# Variants of a minibinder against a NifU N-terminal domain protein

The starting design was a helical minibinder of 69 residues that lay with its second and third helices against the target, a NIF system FeS cluster assembly NifU N-terminal domain-containing protein from Gammaproteobacteria. All structures and binding outcomes described here were computed, and none was measured.

Target sequence: MNSSIEILKEAFFDTDHVLIATDETDQYTAGFSDNAQNMWVKFYLITSNSKIIDAKYEVKGCQYLVALTSLFTNSIINQDIFCLADFDYQSLVSLIDLPKNRQDRLFLLEDAVKDCINHFERG

Starting design: NPLVEALKTAPSLEEYERRLQALIDDSDREYQKAPNYGASAPKFKEIGKEFKEAEAIFRRNMAEAAANQ

A model of the two together, with the target as the first chain:
Amino acid sequence: MNSSIEILKEAFFDTDHVLIATDETDQYTAGFSDNAQNMWVKFYLITSNSKIIDAKYEVKGCQYLVALTSLFTNSIINQDIFCLADFDYQSLVSLIDLPKNRQDRLFLLEDAVKDCINHFERG
Amino acid sequence: NPLVEALKTAPSLEEYERRLQALIDDSDREYQKAPNYGASAPKFKEIGKEFKEAEAIFRRNMAEAAANQ
Repeated sequence: MNSSIEILKEAFFDTDHVLIATDETDQYTAGFSDNAQNMWVKFYLITSNSKIIDAKYEVKGCQYLVALTSLFTNSIINQDIFCLADFDYQSLVSLIDLPKNRQDRLFLLEDAVKDCINHFERG
Repeated sequence: NPLVEALKTAPSLEEYERRLQALIDDSDREYQKAPNYGASAPKFKEIGKEFKEAEAIFRRNMAEAAANQ
């Protein structure tokens, strides 16, 4: 089944890339975003020769923020980190049929990713 | 998880999707009680395993119903 509700459910319950309390982050490049509603995203990458070989995230927000972050993270493994600047975030909106009044979640994700790329370029 | 068990016996795809939305909403409410998603992740990993089994059972039930037509 490829309905939006199925995709939302799979993304929400997919914990493979969720950072948990016992994970070490010393080798990751990190990015962060938050907003006035106390939602936030922490995003972590490991690269080898600019190729993303692992990614982790931590989230405080609604089911849509979780699902968007999960879908994004799964889609970028094995891609070149510099390609993330041109990522088609609207494709994620379409996959889960993101409500129009929840579109700020996408900006929150995008800002965390941009912050992560910025740190990668300077570090 | 009683919401996951209810998926197995859904009589139609439409009802299955309604029950699936209820599972997500319930899980989201529980997650909101935690400091972040990572605190809930071990619980949701187990729900994910249960869900995969329940989905397989539902699909088999629908296929069996169609074959008996």

Binder helix 2 ran along the target helix bearing I5, L8, K9, F12 and F13, and hydrogen bonded to target Q63 and G61. The following loop and the start of helix 3 met target W40 and the strand from E58 to K60. Further along helix 3, binder F44, I47 and F51 covered target F12, F13 and K9. This design was the first running best, and each variant was built on, and compared with, the running best of the time.

## 1. Y16A and Q21N

Together, Y16A and Q21N in helix 2 were predicted to be damaging. Y16 had rested against target M1 and Q21 against target I5. Shortening both may have removed support, but the variant could not be placed reliably on the target, so its contacts are unknown.

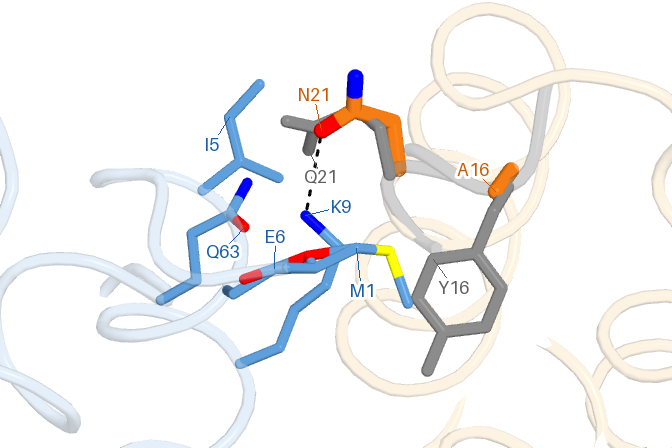
Y16A and Q21N near target M1, I5, E6, K9 and Q63, with old side chains gray, new ones orange and target residues blue. Only one of the repeated predictions is pictured each time, with dashes for its possible hydrogen bonds; the text counts only contacts that most of the models share.

## 2. L23W

The L23W variant was expected to be a weaker binder. In helix 2, leucine had touched only target F13, whereas tryptophan also reached F12 and Q63. Although new salt bridges formed elsewhere, binder S27 lost target F12 and F13, and binder I24 lost target K9. The large ring probably crowded out its neighbors.

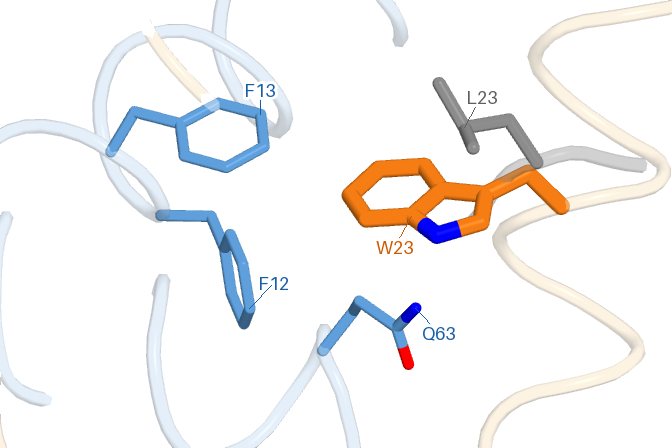
L23W beside target F12, F13 and Q63, with the old binder laid onto the new pose.

## 3. F58Y

F58Y, in helix 3, was predicted to be tolerated but brought no gain. Phenylalanine had leaned on target M1, while tyrosine found no lasting partner, which suggests that this contact mattered little.

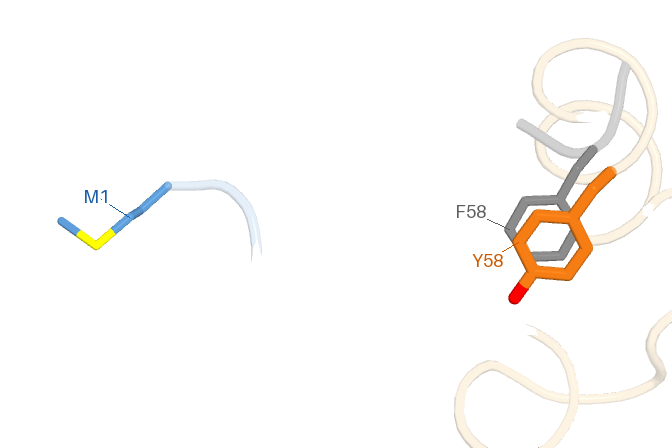
F58Y beside target M1.

## 4. E17A and S27I

Pairing E17A with S27I in helix 2 was predicted to be severely damaging. E17 had hydrogen bonded to target S3 and touched I5, and S27 had sat against target F12 and F13. No dependable placement emerged for the variant. The missing carboxylate, a branched side chain pressed against the rings, or both could be responsible.

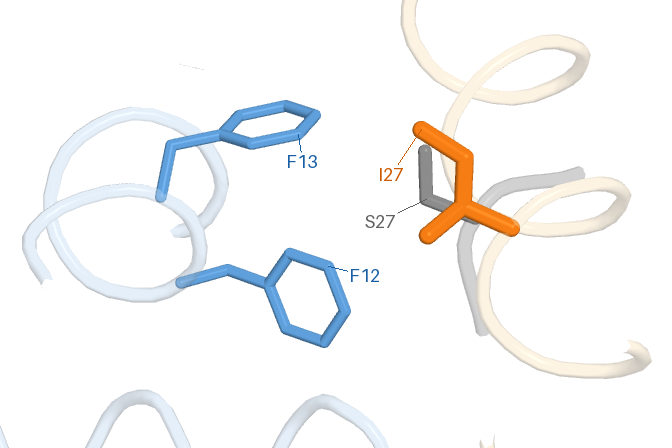
S27I beside target F12 and F13.

## 5. D28F and Q32D

With D28F and Q32D in helix 2, a weaker binder was expected. F28 lay against target C62 and Q63 but could not keep aspartate's hydrogen bond to the Q63 backbone. D32 retained the main-chain bond to target K60 and lost the bond to the G61 backbone. Binder Y37 and G38 also let go of target E58, so added bulk apparently did not repay the polar losses.

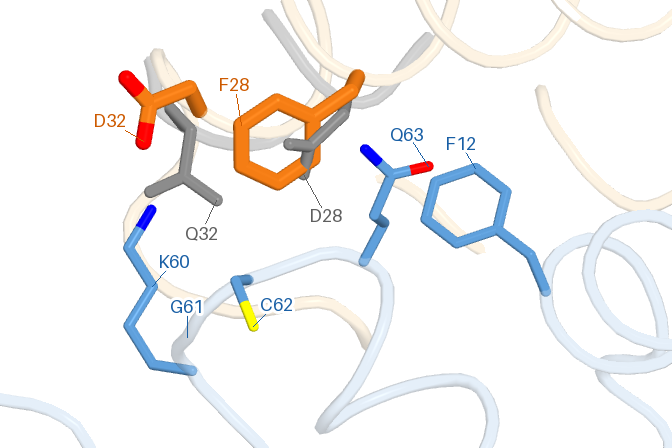
D28F and Q32D near target F12, K60, G61, C62 and Q63.

## 6. Y31L and N36S

Y31L in helix 2 and N36S in the loop were predicted to be highly advantageous, and this variant became the running best. Tyrosine's hydrogen bonds to the target V59 and G61 backbone disappeared, while leucine settled against G61 and C62 and bonded through its own backbone to K60. Serine stayed against target W40 and E58 and added a hydrogen bond to E58. Smaller residues may have let this corner seat better, though neither edit was tested alone.

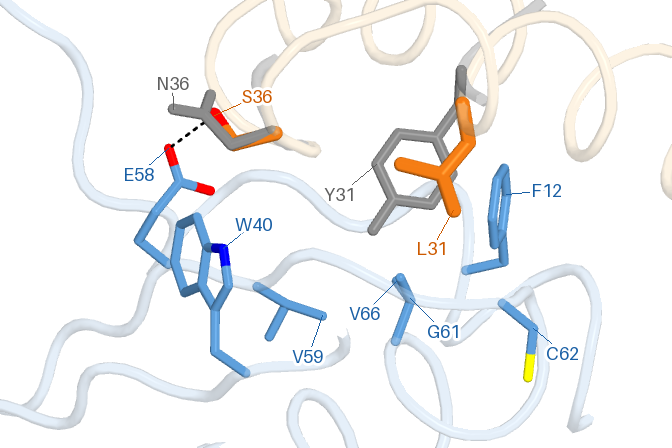
Y31L and N36S among target W40, E58, V59, G61, C62 and V66.

## 7. S36R and G38W

S36R and G38W, where the loop enters helix 3, gave what was expected to be a much weaker binder. The serine and the glycine backbone had both hydrogen bonded to target E58. Those bonds vanished, leaving arginine grazing target W40 and tryptophan grazing V59. The turn seems to have lacked room for this bulky pair.

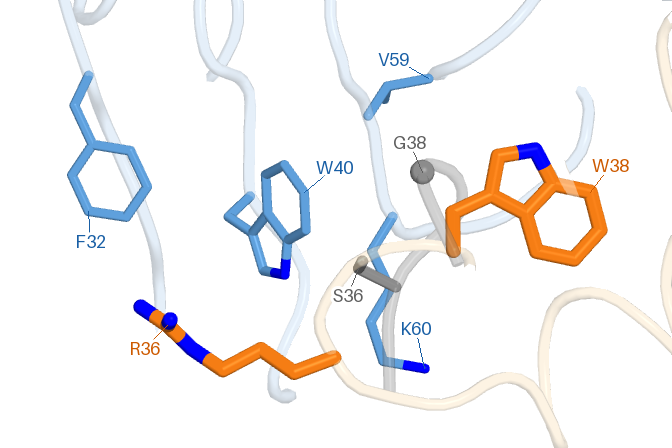
S36R and G38W near target F32, W40, V59 and K60, with the old binder laid onto the new pose.

## 8. A34E

The loop edit A34E left predicted binding about the same and was not kept. Alanine and glutamate both bonded to target K60 through the backbone, which plausibly made the side chain unimportant.

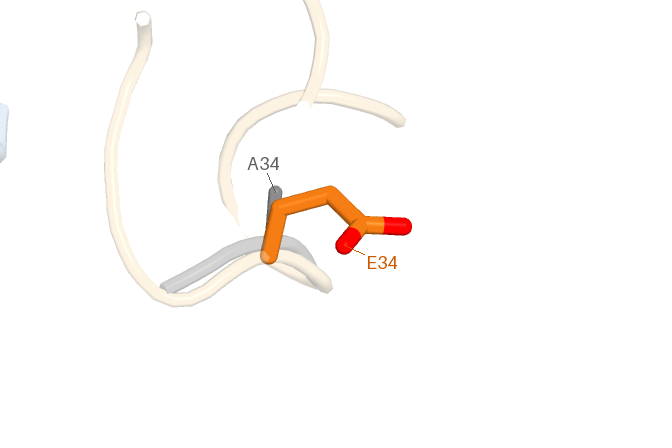
A34E, with no target residue near enough to be drawn.

## 9. L23V

A much stronger binder was expected from L23V in helix 2, and the edit joined the running best. Valine only brushed target F13, where leucine had made fuller contact. Meanwhile binder F51 reached F13, and binder D28 gained a hydrogen bond to target Q63. Read alongside L23W, this suggests that less bulk at position 23 let the surrounding residues fit better.

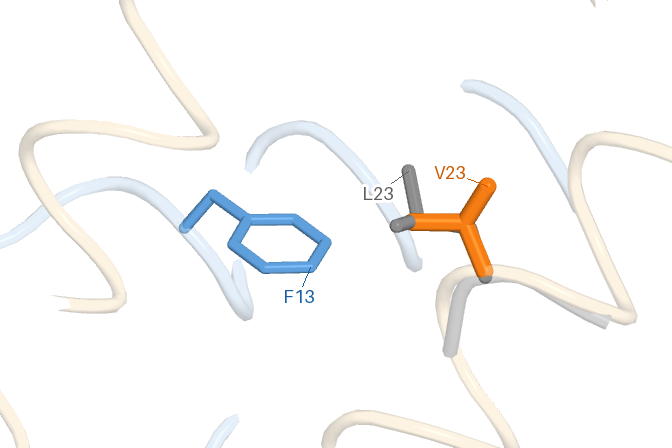
L23V beside target F13.

## 10. A41R and F44Y

A41R and F44Y in helix 3 were predicted to be tolerated, and the running best stood. Alanine had skimmed target T15 and V18; arginine lay against both, reached I20 and bonded to the T15 backbone. Y44 covered target F12 and F13 as phenylalanine had. The loss of a bond from binder D28 to target Q63 may have offset the gains.

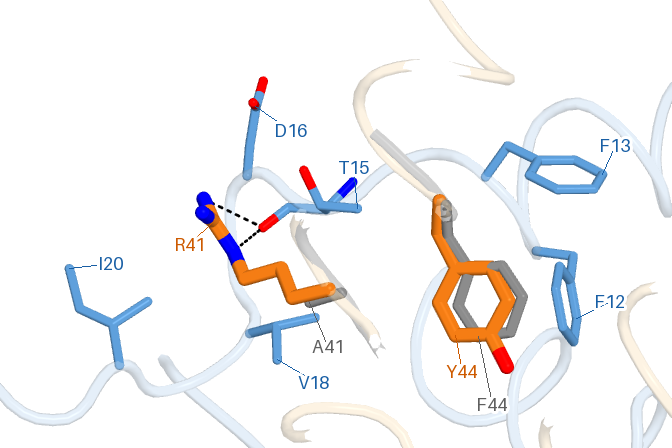
A41R and F44Y near target F12, F13, T15, V18 and I20.

## 11. Y37K and F51L

Predicted binding hardly moved with Y37K and F51L in helix 3, and the pair was set aside. Tyrosine had nestled among target F12, T15, V18 and V66. Lysine kept V18 and V66 and hydrogen bonded to target Y57 and the backbone of A11, F12 and D14, so its long chain and polar tip seemingly stood in for the phenol. L51, like F51, touched target K9 and F13.

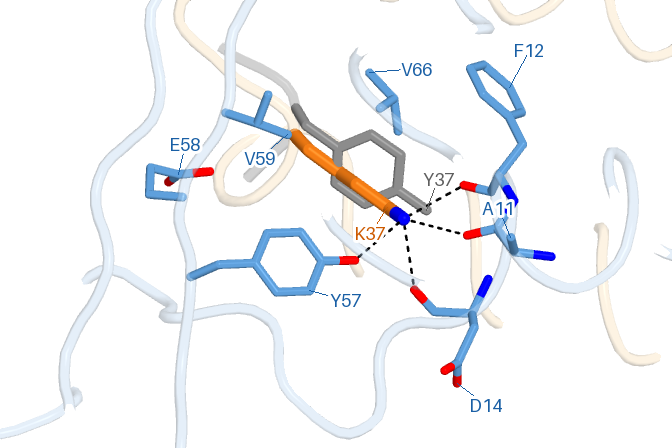
Y37K among target A11, F12, D14, Y57, E58, V59 and V66.

## 12. S40M and F51L

The helix 3 pair S40M and F51L was predicted to be advantageous, and both edits were carried forward. Position 40 had no stable contact with the target before or after, and leucine kept phenylalanine's partners, target K9 and F13. Binder Y37 gained contact with target V59, and binder E17 no longer sat near the like-charged target E6. These shifts do not clearly explain the gain or assign it to either edit.

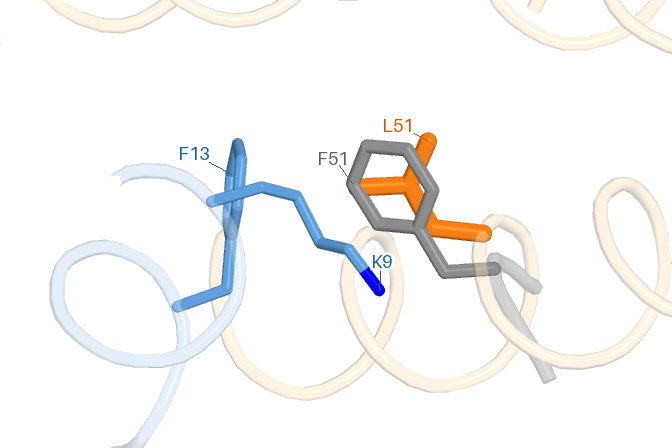
F51L beside target K9 and F13.

## 13. V4I and R59L

V4I in helix 1 and R59L in helix 3 were predicted to be neutral and were not retained. Position 4 stayed off the interface. Position 59 exchanged a faint contact with target E6 for a hydrophobic one with M1, apparently an even trade.

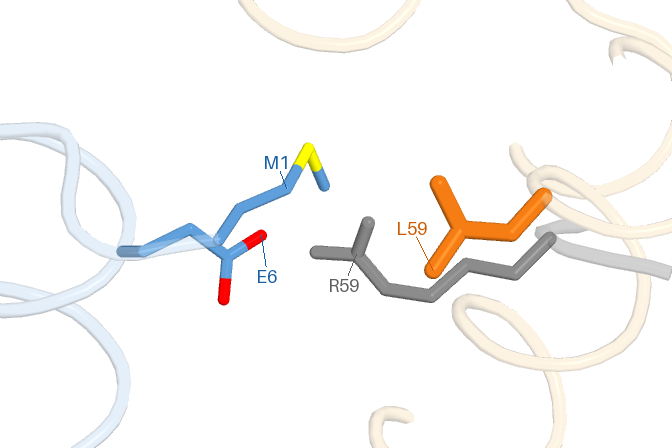
R59L near target M1 and E6.

## 14. Q21R and Y37K

The variant carrying Q21R and Y37K was expected to bind about as well as the running best, which stayed. In helix 2, arginine reproduced glutamine's contact with target I5 and hydrogen bond to Q63. K37 again bonded to the backbone of target A11, F12 and D14, and it preserved the main-chain pairing with V59.

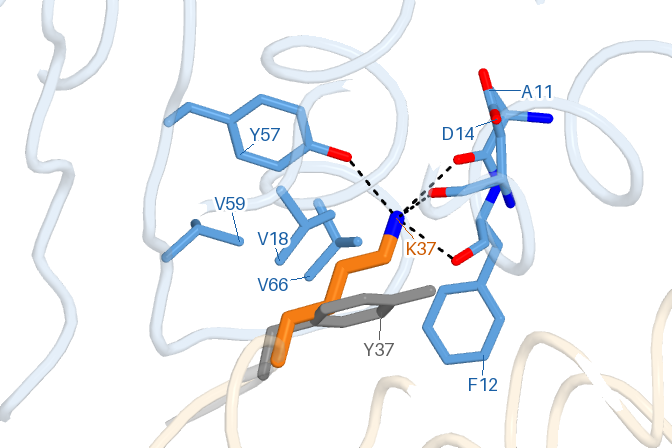
Y37K among target A11, F12, D14, V18, Y57, V59 and V66.

## 15. Q21R

On its own, Q21R was predicted to be tolerated, without displacing the running best. Both residues lay along target I5 and bonded to Q63, as suits a long side chain with a polar end. This implies that Y37K was also close to neutral in the previous variant.

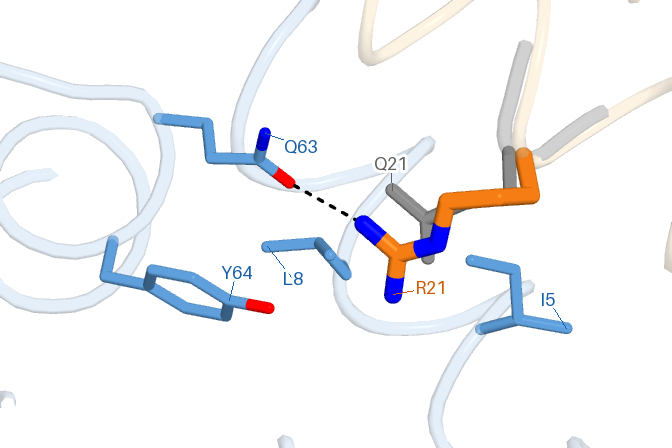
Q21R near target I5, L8, Q63 and Y64.

## 16. G38S and R59L

No real change in binding was predicted for G38S with R59L in helix 3, and neither was adopted. Serine kept glycine's backbone bond to target E58 and added a side-chain bond, while L59 again met target M1. Binder V23 and Y37 lost packing against target F13 and F12 respectively, perhaps cancelling any benefit.

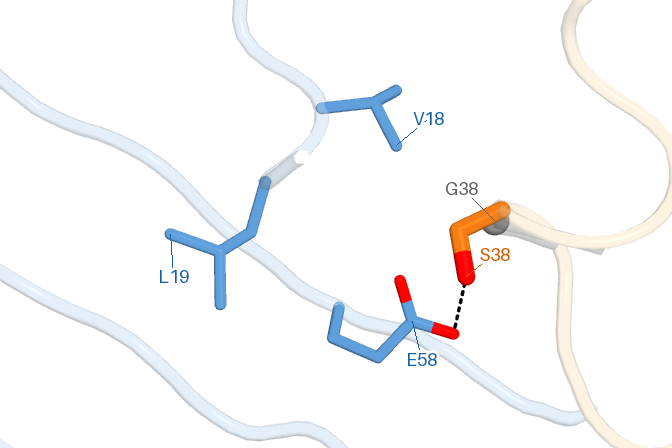
G38S near target V18, L19 and E58.

## 17. I24L and S27M

I24L and S27M in helix 2 were predicted to be tolerated, leaving the running best unchanged. Leucine held isoleucine's contacts with target I5, L8 and K9 and added F12. Methionine lay against target F12 and F13 as serine had. Position 27 could evidently take a larger residue in this setting, possibly because methionine is flexible and unbranched.

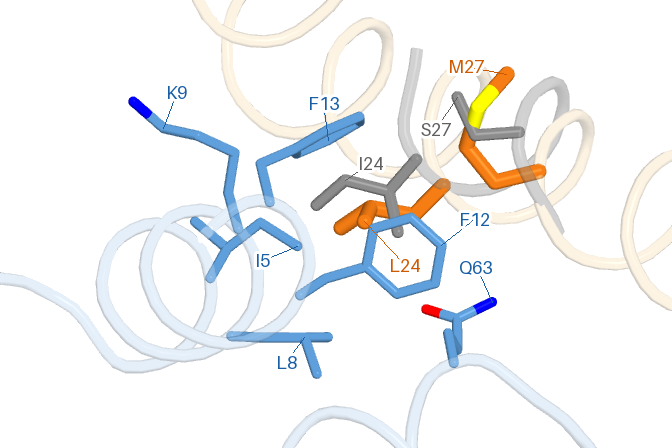
I24L and S27M against target I5, L8, K9, F12, F13 and Q63.

## 18. D28H and P35Q

D28H in helix 2 with P35Q in the loop was expected to make a far weaker binder. Histidine reached target F12 and bonded to the G61 backbone but gave up aspartate's hydrogen bonds to Q63. Glutamine lost proline's light touch on target W40 and K60, and the backbones of binder L31 and Q32 released K60. Losing the Q63 bonds, loosening the loop, or both may account for the drop.

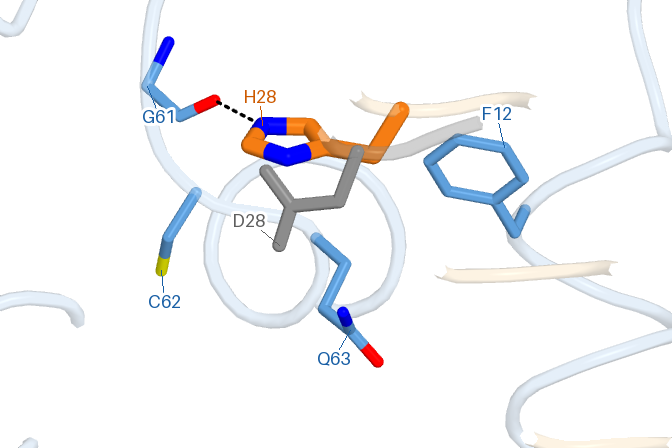
D28H near target F12, G61, C62 and Q63.

## 19. F44H and I47V

In helix 3, F44H and I47V were predicted to be damaging and were not kept. H44 still met target F12 and F13, and V47 still met F13, so the contacts alone do not explain the result. A more polar ring and a shorter side chain may have buried these phenylalanines less well.

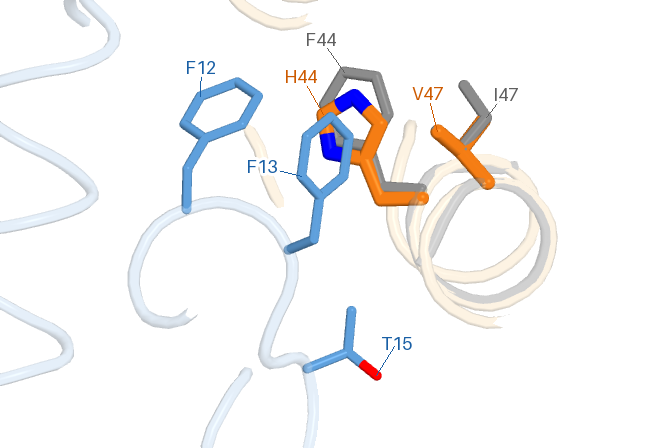
F44H and I47V near target F12, F13 and T15.

## The overall best design

Variant 12 ranked highest, carrying L23V, Y31L, N36S, S40M and F51L. It was expected to be a much stronger binder than the starting design, and its interface was modelled with confidence.

Final design: NPLVEALKTAPSLEEYERRLQAVIDDSDRELQKAPSYGAMAPKFKEIGKELKEAEAIFRRNMAEAAANQ

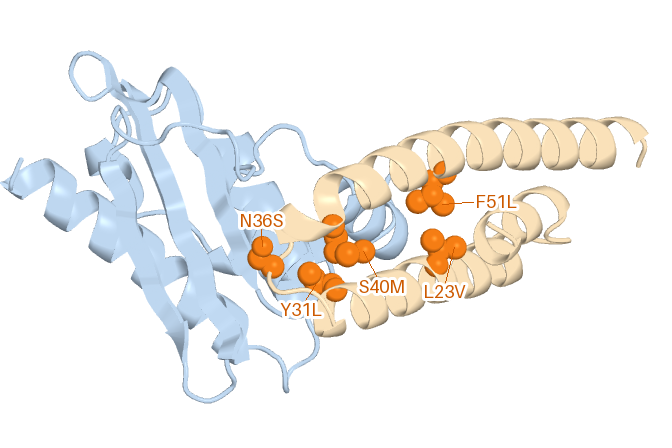
The final complex, with the target pale blue, the binder pale orange and side chains that differ from the start as orange spheres.

## What this target wants from a binder

The predictions favored hydrophobic cover for the target helix from I5 to F13, supplied by binder L20, I24, F44, I47 and a leucine or phenylalanine at 51. Fit appeared to count for more than size: at position 23, valine ranked well above leucine, and tryptophan below it.

They also favored a polar network, with binder E17 bonding to target S3, binder Q21, D25 and D28 to target Q63, and binder Q32 to target G61. Along the target strand from E58 to K60, much of the bonding came from the binder's backbone. This stretch did best with leucine at 31 and serine at 36 together, glycine or serine at 38, and a long residue with a polar tip, tyrosine or lysine, at 37. The edits tried at binder positions 4, 34, 58 and 59 made little predicted difference.

The predictions argued against a bulky residue at binder position 23. With less certainty, because these edits came in pairs, they also disfavored large residues at 36 and 38, rings in place of D28, loss of P35 or Q32, isoleucine at 27, shortened side chains at 16, 17 and 21, and smaller or more polar cover at 44 and 47.